Side-chain substitutions in an antibody Fv modelled against a Paenibacillus DUF2577 protein

The target was a DUF2577 domain-containing protein from Paenibacillus, possibly represented here by a single domain. The site was a surface of strands and adjoining loops, and the binder was an antibody Fv. All structures and outcomes came from computational prediction rather than measurement, and real binding may differ.

Target sequence: MLDVIKKAGIGAVEAGQPVQVQFGQVVSLQPLAVRLDQRLTLPSGALVVPESLAARVLAVGDSLILLRMQGGQSYVVLDRMVTP

Starting Fv: VH: QVQLQQSDAELVKPGASVKISCKASGYSIYDDNMHWVKQKPEQGLEWIGYIIAMFDTAKYNEKFKGKATLTADKSSSTAYMQLNSLTSEDSAVYFCKMQKGDYWGQGTTLTVSS VL: DIVMTQSQKFMSTSLGNRVSVTCKASQNVRTNVAWFQQKPGQSPKTLIYSASKRYSGVPDRFTGSGSGTDFTLTINNVQSEDLAEYFCQQDLYEEPTFGGGTKLEIK

Modelled complex:
């Protein structure tokens, strides 16, 4: 009983697409597009690019750190990752 | 398991339009790119475009703008490709493919003949 | 457009041999290259992704290598069921592009 309730609760929260750190790869620059998890391409209209990042020169293939906004329709681009 | 089932082969006349479907079962198409690919006999694979139901957004190969229109129905987990103003150059096998994994449709053969 | 070139359209080999299929990108695609196998009358099947990673269920005799512009699919201990056409693809850019294919024949 308790385990079933916990799974249902987790399922309800995940369906709301809460704020989460995500990682993506730049696949286009003009317009900017970023691919998540090798499956989902975020178009420019789904990206919120901070002014500090807009001043940098990005390249296709760069790795980005993103925050998914509640509901999953918009993503804030935090910064570019260094490649290990 | 995940399956992509495409609509049946089509035989059509030049100038007509056709709408090819690709139904996903065992997997949601909502937040995954659905690609469409053309293959003519004795030729390679040619990318047509993709659609993302989540953002109601399609991206096209420049060669296919005006020729192809990609749509998706989230509730039926089905993607569609409409091809307009058909000519013999459109005769090919058309595949749908999910961006993630090894999931290809079985192919839909289109024959444009007068 | 990123052109993916497979200079060998046909290759012929014998059972048990080792064969290498090459693919060259017109510009740097990092490691974002996949290899597909297509048997006659069938849909393509993914063998390799990210240049060198085997897809689930793909036999160990298939290996991928390369980065940047030069990529190789190697088939060790060729089996009769390996009779197929092999395509490379780059998917670094939003618009993926395919190589022209290499047909493997078994003597």
């Amino acid at each position: 009983m308790l385990d079933v309730i916990k799974k249902a609760g987790i399922g309800a929260v995940e369906a709301g697409q809460p704020v989460q750190v995500q990682f993506g790869q730049v696949v286009s620059l003009q317009p900017l597009a970023v691919r998540l998890d090798q499956r989902l391409t975020l178009p420019s209209g789904a990206l919120v690019v901070p002014e500090s990042l807009a001043a940098r020169v990005l390249a296709v293939g760069d790795s980005l750190i993103l925050l998914r906004m509640q509901g999953g329709q918009s993503y804030v681009v935090l910064d570019r990752m260094v490649t290990p | 398991q995940v399956q992509l089932q495409q609509s049946d082969a089509e035989l059509v006349k030049p100038g007509a339009s056709v709408k090819i479907s690709c139904k996903a079962s065992g997997y949601s198409i909502y937040d995954d790119n659905m690609h469409w690919v053309k293959q003519k006999p004795e030729q390679g694979l040619e990318w047509i475009g993709y659609i993302i139901a989540m953002f109601d957004t399609a991206k096209y190969n420049e060669k296919f703008k005006g020729k192809a229109t990609l749509t998706a129905d989230k509730s039926s987990s089905t993607a569609y490709m409409q091809l307009n103003s058909l000519t013999s150059e459109d005769s090919a096998v058309y595949f749908c493919k999910m961006q993630k994994g090894d999931y290809w449709g079985q192919g839909t053969t289109l024959t444009v003949s007068s | 457009d990123i052109v993916m070139t497979q200079s060998q359209k046909f290759m012929s080999t014998s059972l048990g041999n080792r064969v290498s299929v090459t693919c060259k990108a017109s510009q740097n695609v990092r490691t974002n290259v996949a290899w597909f196998q297509q048997k006659p009358g069938q849909s393509p099947k993914t063998l390799i992704y990210s240049a060198s990673k085997r897809y689930s269920g793909v036999p160990d005799r298939f290996t991928g290598s390369g980065s940047g512009t030069d990529f190789t699919l190697t088939i060790n201990n060729v089996q009769s069921e390996d009779l197929a056409e092999y395509f490379c693809q780059q998917d670094l850019y939003e618009e993926p592009t395919f190589g022209g294919g290499t047909k493997l024949e078994i003597k």

Binder residues carry H: or L: for the heavy or light chain and are numbered sequentially along each chain, not by an antibody scheme. Unprefixed residues belong to the target. In the starting model, the heavy chain covered R39 to P43, A46 and Q73, while the light chain met Q25, V27, R35 and V60 to D62. Each trial was made in, and compared with, the best design up to that point, termed the parent.

In trial 1, the binder bearing L:R30->T was predicted to engage the target about as tightly as the parent did. This CDR-L1 arginine had formed a salt bridge with D62, hydrogen-bonded to the V60 backbone and rested against G61. The short, neutral threonine made no lasting contact, and H:D31 also lost its packing on L40. The arginine's interactions apparently added little, perhaps because water competes well for charged groups. The parent was retained.

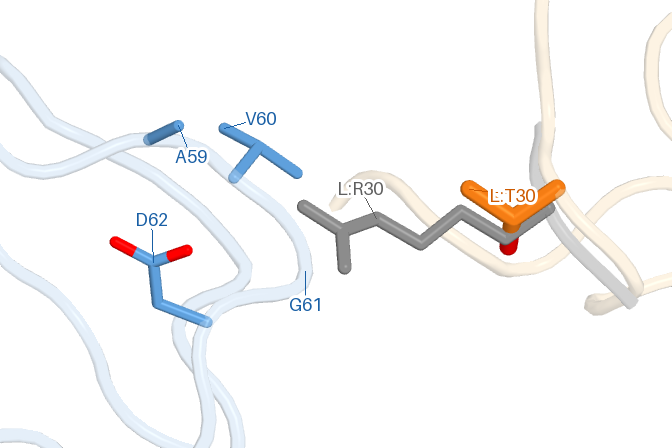
L:R30->T is shown near V60, G61 and D62, with the old side chain gray, the new one orange and target residues blue. The close-ups each come from a single predicted structure, whose polar contacts are dashed; the description keeps to bonds found in a majority of the models.

In trial 2, the H:Q99->H/L:N32->S variant was predicted to underperform the parent in binding. H:Q99 in CDR-H3 had lain against R39, and L:N32 in CDR-L1 had hydrogen-bonded to Q25. Histidine is more rigid than glutamine and serine has less reach than asparagine, so either might have fitted poorly, but the variant could not be placed reliably on the target. Neither substitution was kept.

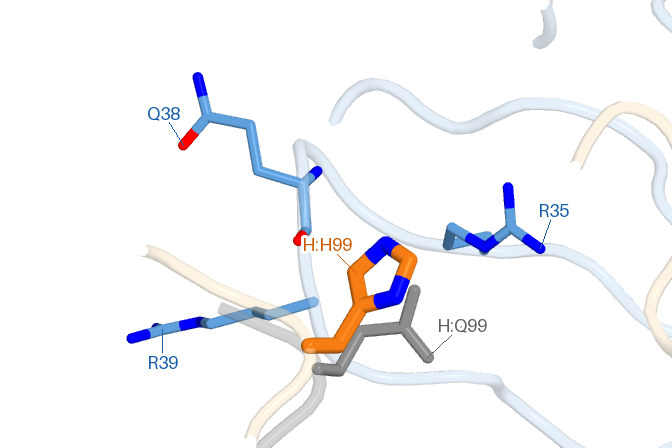
H:Q99->H is shown with R35, Q38 and R39.

In trial 3, H:T57->I/L:Y93->R, when placed in the parent, shifted predicted binding very unfavorably. H:T57 in CDR-H2 had only grazed P43, whereas L:Y93 in CDR-L3 had packed against V60 and hydrogen-bonded through its backbone to R35. No dependable pose emerged. Arginine would be a poor substitute for an aromatic ring beside valine, although the isoleucine may also have contributed. Both were discarded.

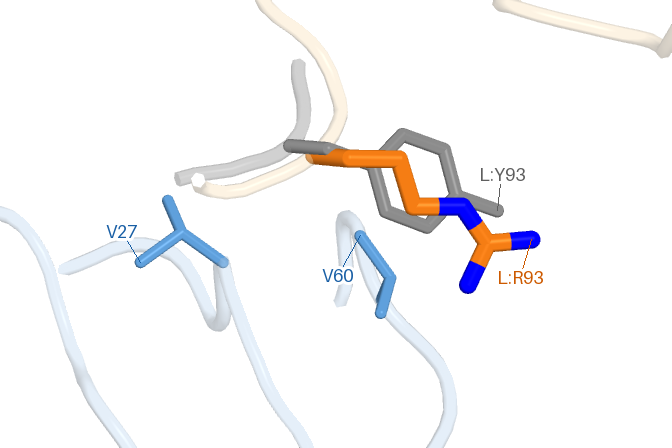
L:Y93->R is shown near V27 and V60, with the variant superposed on the parent's pose.

In trial 4, there was reason to expect that H:D32->W/H:N33->D made binding stronger. Within CDR-H1, H:D32 had scarcely reached R39 and L40, whereas tryptophan packed against R39. H:D33 preserved the asparagine's backbone pairing with R39, its packing on L40 and its hydrogen bonds to the backbone and side chain of T41, and added packing on T41. H:K100 also gained contact with Q38. An aromatic face and a carboxylate can each suit an arginine-bearing surface, so neither could be credited alone. This variant became the parent.

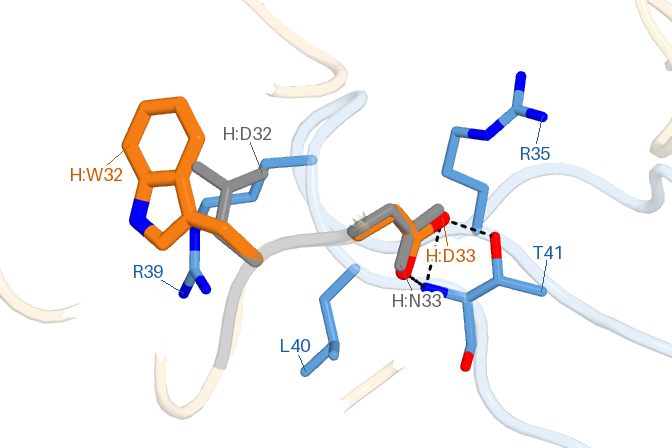
H:D32->W/H:N33->D is shown with R35, R39, L40 and T41.

In trial 5, the interface of the H:Y50->I/L:Y93->R variant was predicted to bind far worse. H:Y50 in CDR-H2 had packed on T41 and L:Y93 on V60, so the pair removed an aromatic contact from each chain, and the model settled on no reliable arrangement. The recurrence of L:Y93->R in a large loss cast suspicion on it without isolating its effect. The parent stood.

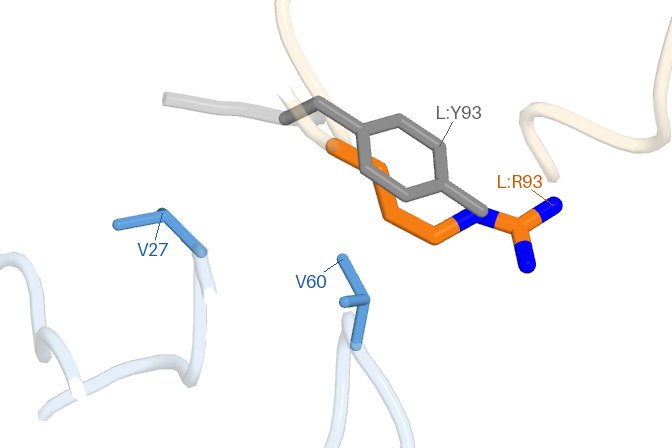
L:Y93->R is shown beside V27 and V60 after overlaying the variant on the parent's pose.

In trial 6, the interaction made by the L:Y93->F variant roughly kept the predicted strength of the parent. Phenylalanine packed on V60 just as tyrosine had, and neighbouring L:L92 gained contact with G61. The hydroxyl thus seemed dispensable, consistent with a nonpolar contact made by the ring. Tyrosine was carried forward.

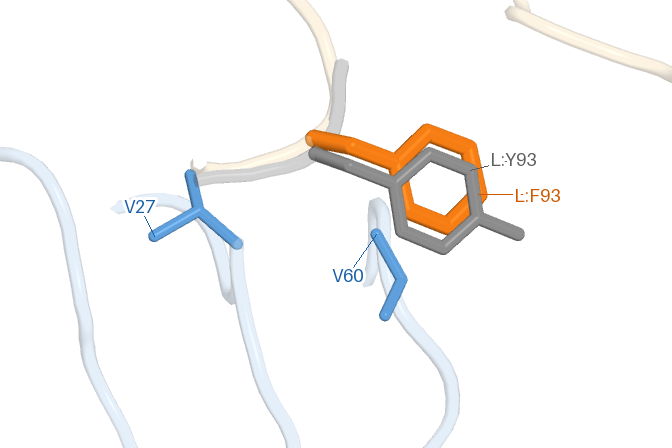
L:Y93->F is shown with V27 and V60.

In trial 7, the binder bearing H:I52->T was expected to engage the target less tightly than the parent did. The CDR-H2 isoleucine had packed on T41. The variant adopted a different pose, in which the smaller, more polar threonine only brushed P43, G45 and A46. Trimming this side chain may have loosened the seating of the loop in this particular parent, and the substitution was not adopted.

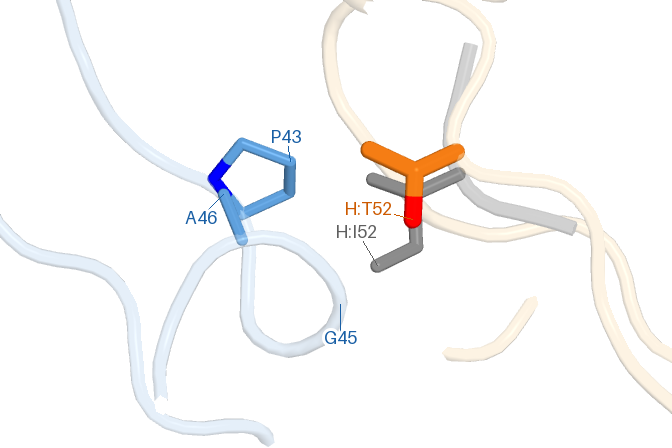
H:I52->T is shown near P43, G45 and A46, with the parent superposed on the variant's pose.

In trial 8, the predicted binding of the H:I52->T/H:K100->F variant fell far below that of the parent. Besides altering the contact with T41, the pair replaced a flexible CDR-H3 lysine, which had lain along Q38 and R39, with a rigid ring. No trustworthy pose was obtained. Since the loss exceeded that of H:I52->T alone, phenylalanine probably added a penalty beside these polar residues. The parent was unchanged.

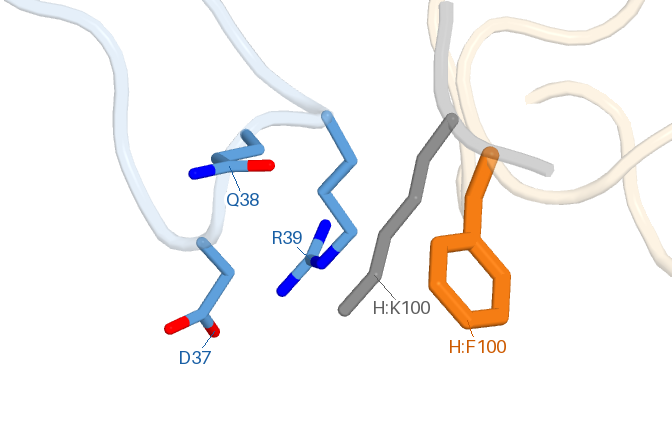
H:K100->F is shown with D37, Q38 and R39, the variant being overlaid on the parent's pose.

In trial 9, introducing H:D31->N/H:Y50->P moved predicted binding sharply for the worse. H:D31 in CDR-H1 had met R39 through a salt bridge and a hydrogen bond from its own backbone, and had packed on L40. Asparagine removed the charge, while proline removed the ring against T41 and could have distorted the backbone. With the variant's placement uncertain, these effects could not be separated. Both substitutions were dropped.

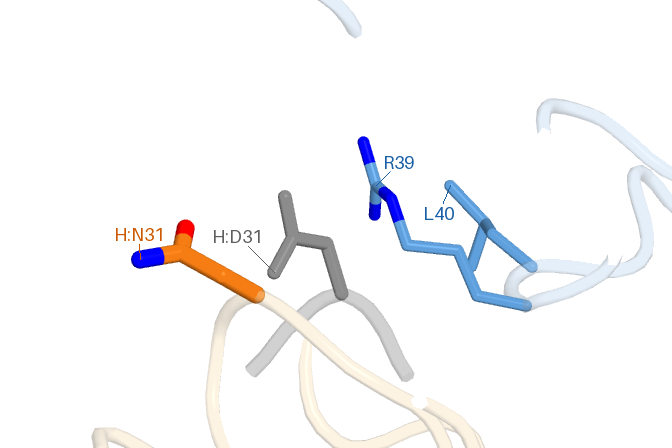
H:D31->N is shown near R39 and L40, with the variant placed in the parent's pose.

In trial 10, H:D31->Q was expected to make binding weaker. The longer, neutral glutamine lost the aspartate's salt bridge and backbone hydrogen bond to R39 and only skimmed Q17 and L40. H:K100 lost contact with Q38, and new packing of H:W32 on L40 and a restored backbone hydrogen bond from L:Y93 to R35 evidently did not compensate. A short acidic residue appeared better suited to holding this loop against R39, and aspartate stayed.

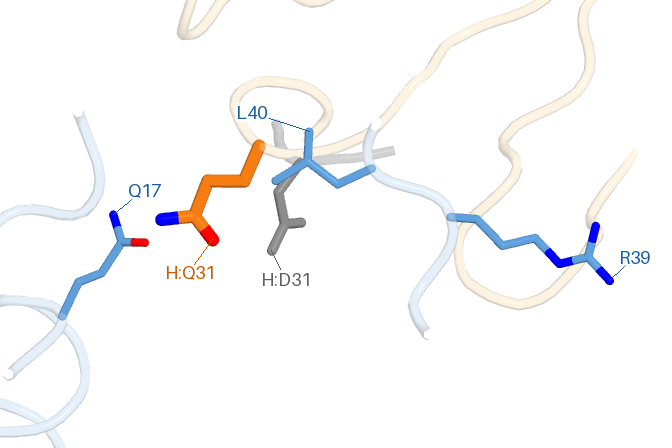
H:D31->Q is shown with Q17, R39 and L40.

In trial 11, the modelled interface of the H:K100->R variant bound much as the parent's did. Lysine had packed on Q38 and R39. Arginine kept the packing on Q38 and added a hydrogen bond to it, but left R39 and brought its positive charge close to R35. Repulsion may have offset the new bond. Lysine was retained.

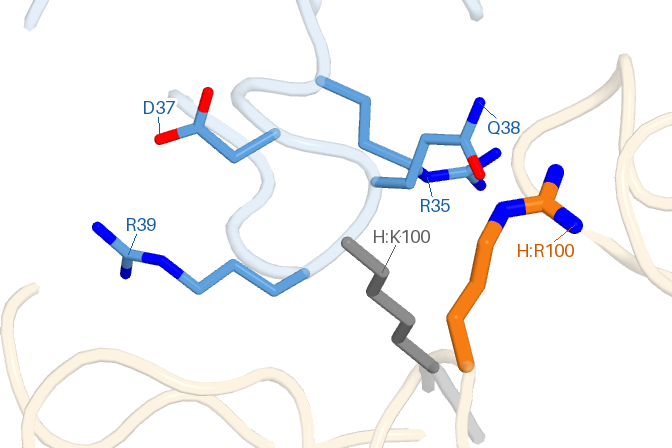
H:K100->R is shown with R35, D37, Q38 and R39.

In trial 12, the interaction made by the H:F55->I/H:Q99->L variant lost a great deal of predicted strength against the parent. H:F55 in CDR-H2 had nestled among L40, L42, P43, A46 and Q73, and H:Q99 had lain against R35 and R39. Isoleucine would fill less of that largely nonpolar patch, and leucine would present a nonpolar tip to the arginines. Either was a plausible cause, but no credible pose was available to distinguish them. The pair was set aside.

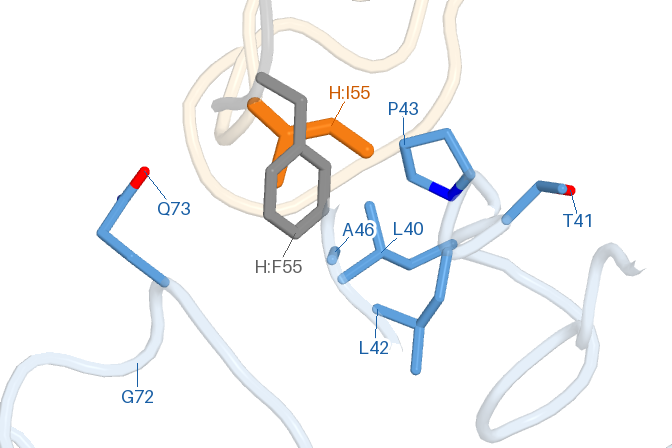
H:F55->I is shown with L40, L42, P43, A46 and Q73, the variant being superposed on the parent's pose.

In trial 13, the binder bearing H:W32->T was predicted to engage the target more tightly than the parent did. Tryptophan had packed on R39, whereas threonine hydrogen-bonded to its backbone, and L:S50 gained a hydrogen bond to Q38. The gain came although H:D31 lost its salt bridge and its packing on L40, and H:M54 lost contact with G72. A small hydroxyl-bearing residue able to bond to the target's main chain seemed more useful here than bulk, and the salt bridge was evidently not essential. This variant became the parent.

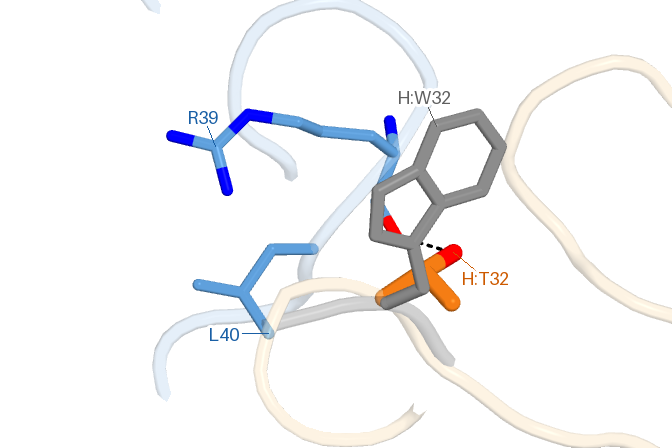
H:W32->T is shown with R39 and L40.

In trial 14, the H:I52->T/H:D102->G variant outperformed the parent in predicted binding. Where isoleucine had packed on T41, threonine now packed on L40. H:T57 came to rest on P43, and the bond from L:S50 to Q38 disappeared. Position H:102 in CDR-H3 made no persistent contact as either residue, so any effect of glycine was presumably indirect. The contrast with trial 7 could have reflected H:G102, H:T32 or both, and the contacts did not settle the matter. Both substitutions passed into the new parent.

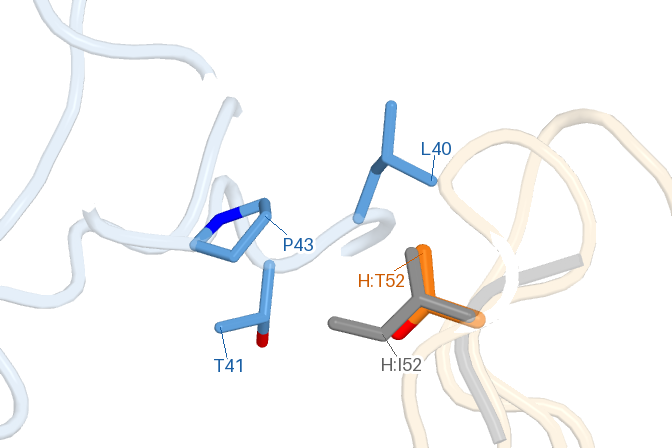
H:I52->T is shown with L40, T41 and P43.

In trial 15, H:Y30->T, when placed in the parent, left predicted binding about where it was. Tyrosine and threonine alike made only glancing contact with L40, suggesting that this CDR-H1 position lay too far out for its size to matter. The parent was kept.

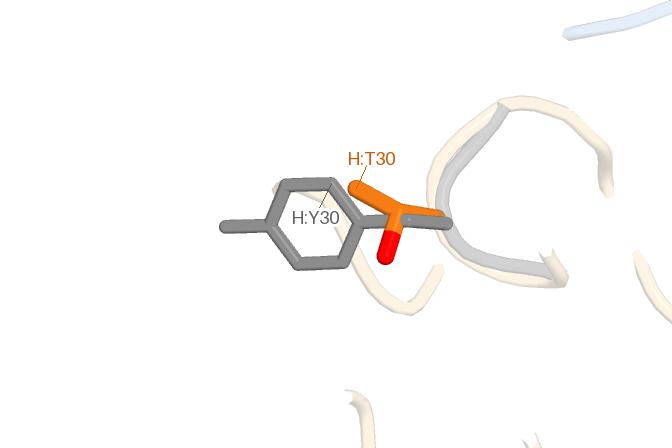
H:Y30->T is shown, with no target residue near enough to be drawn.

In trial 16, there was reason to expect that H:K59->R made binding neither appreciably stronger nor weaker. The CDR-H2 lysine had no stable contact, and arginine only grazed P31 and P43, although H:Q99 gained a hydrogen bond to Q38. A conservative exchange at the rim probably altered too little to matter, and it was not retained.

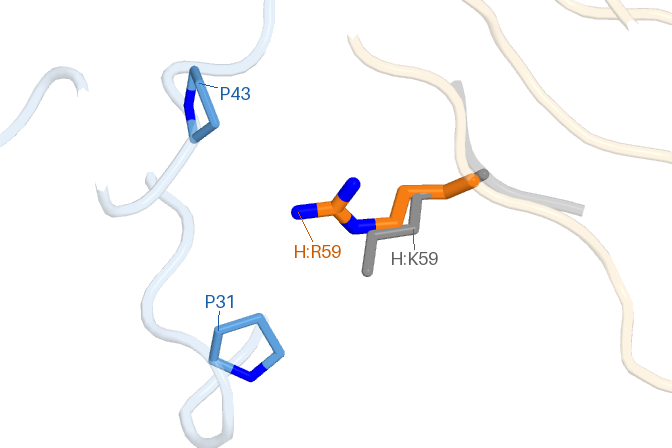
H:K59->R is shown with P31 and P43.

The best design was therefore that of trial 14, which differed from the start by H:D32->T/H:N33->D/H:I52->T/H:D102->G. Its interface was modelled with confidence, and its predicted binding was far better than that of the starting Fv.

Final Fv: VH: QVQLQQSDAELVKPGASVKISCKASGYSIYDTDMHWVKQKPEQGLEWIGYITAMFDTAKYNEKFKGKATLTADKSSSTAYMQLNSLTSEDSAVYFCKMQKGGYWGQGTTLTVSS VL: DIVMTQSQKFMSTSLGNRVSVTCKASQNVRTNVAWFQQKPGQSPKTLIYSASKRYSGVPDRFTGSGSGTDFTLTINNVQSEDLAEYFCQQDLYEEPTFGGGTKLEIK

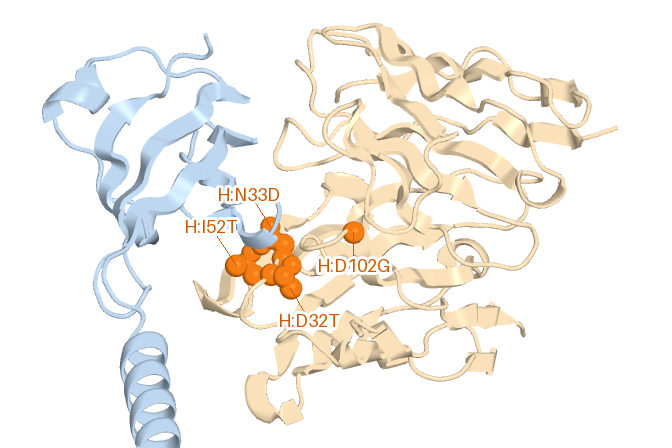
The final complex is shown with the target pale blue, the binder pale orange and side chains differing from the start as orange spheres.

Overall, the predictions favored a CDR-H1 of short polar residues, H:D31, H:T32 and H:D33, hydrogen-bonded along the R39 to T41 strand. Glutamine at H:31 and tryptophan at H:32 did less well. The best design also kept aromatic rings at H:Y50 against T41, H:F55 against the patch around L42, and L:Y93 against V60, where phenylalanine served equally. H:Q99 and H:K100 supplied flexible polar side chains beside R39, with arginine tolerated at H:100. Threonine at H:52 was favored only in the company of H:T32 and H:G102.

The predictions argued against replacing those rings with nonaromatic residues, exchanging H:Q99 for histidine or leucine, or placing phenylalanine at H:100, although each warning rested on paired substitutions. They were largely indifferent to the changes tried at L:30, H:30 and H:59. Close hydrogen bonding to the target's backbone, flanked by aromatic packing, appeared to matter more than salt bridges.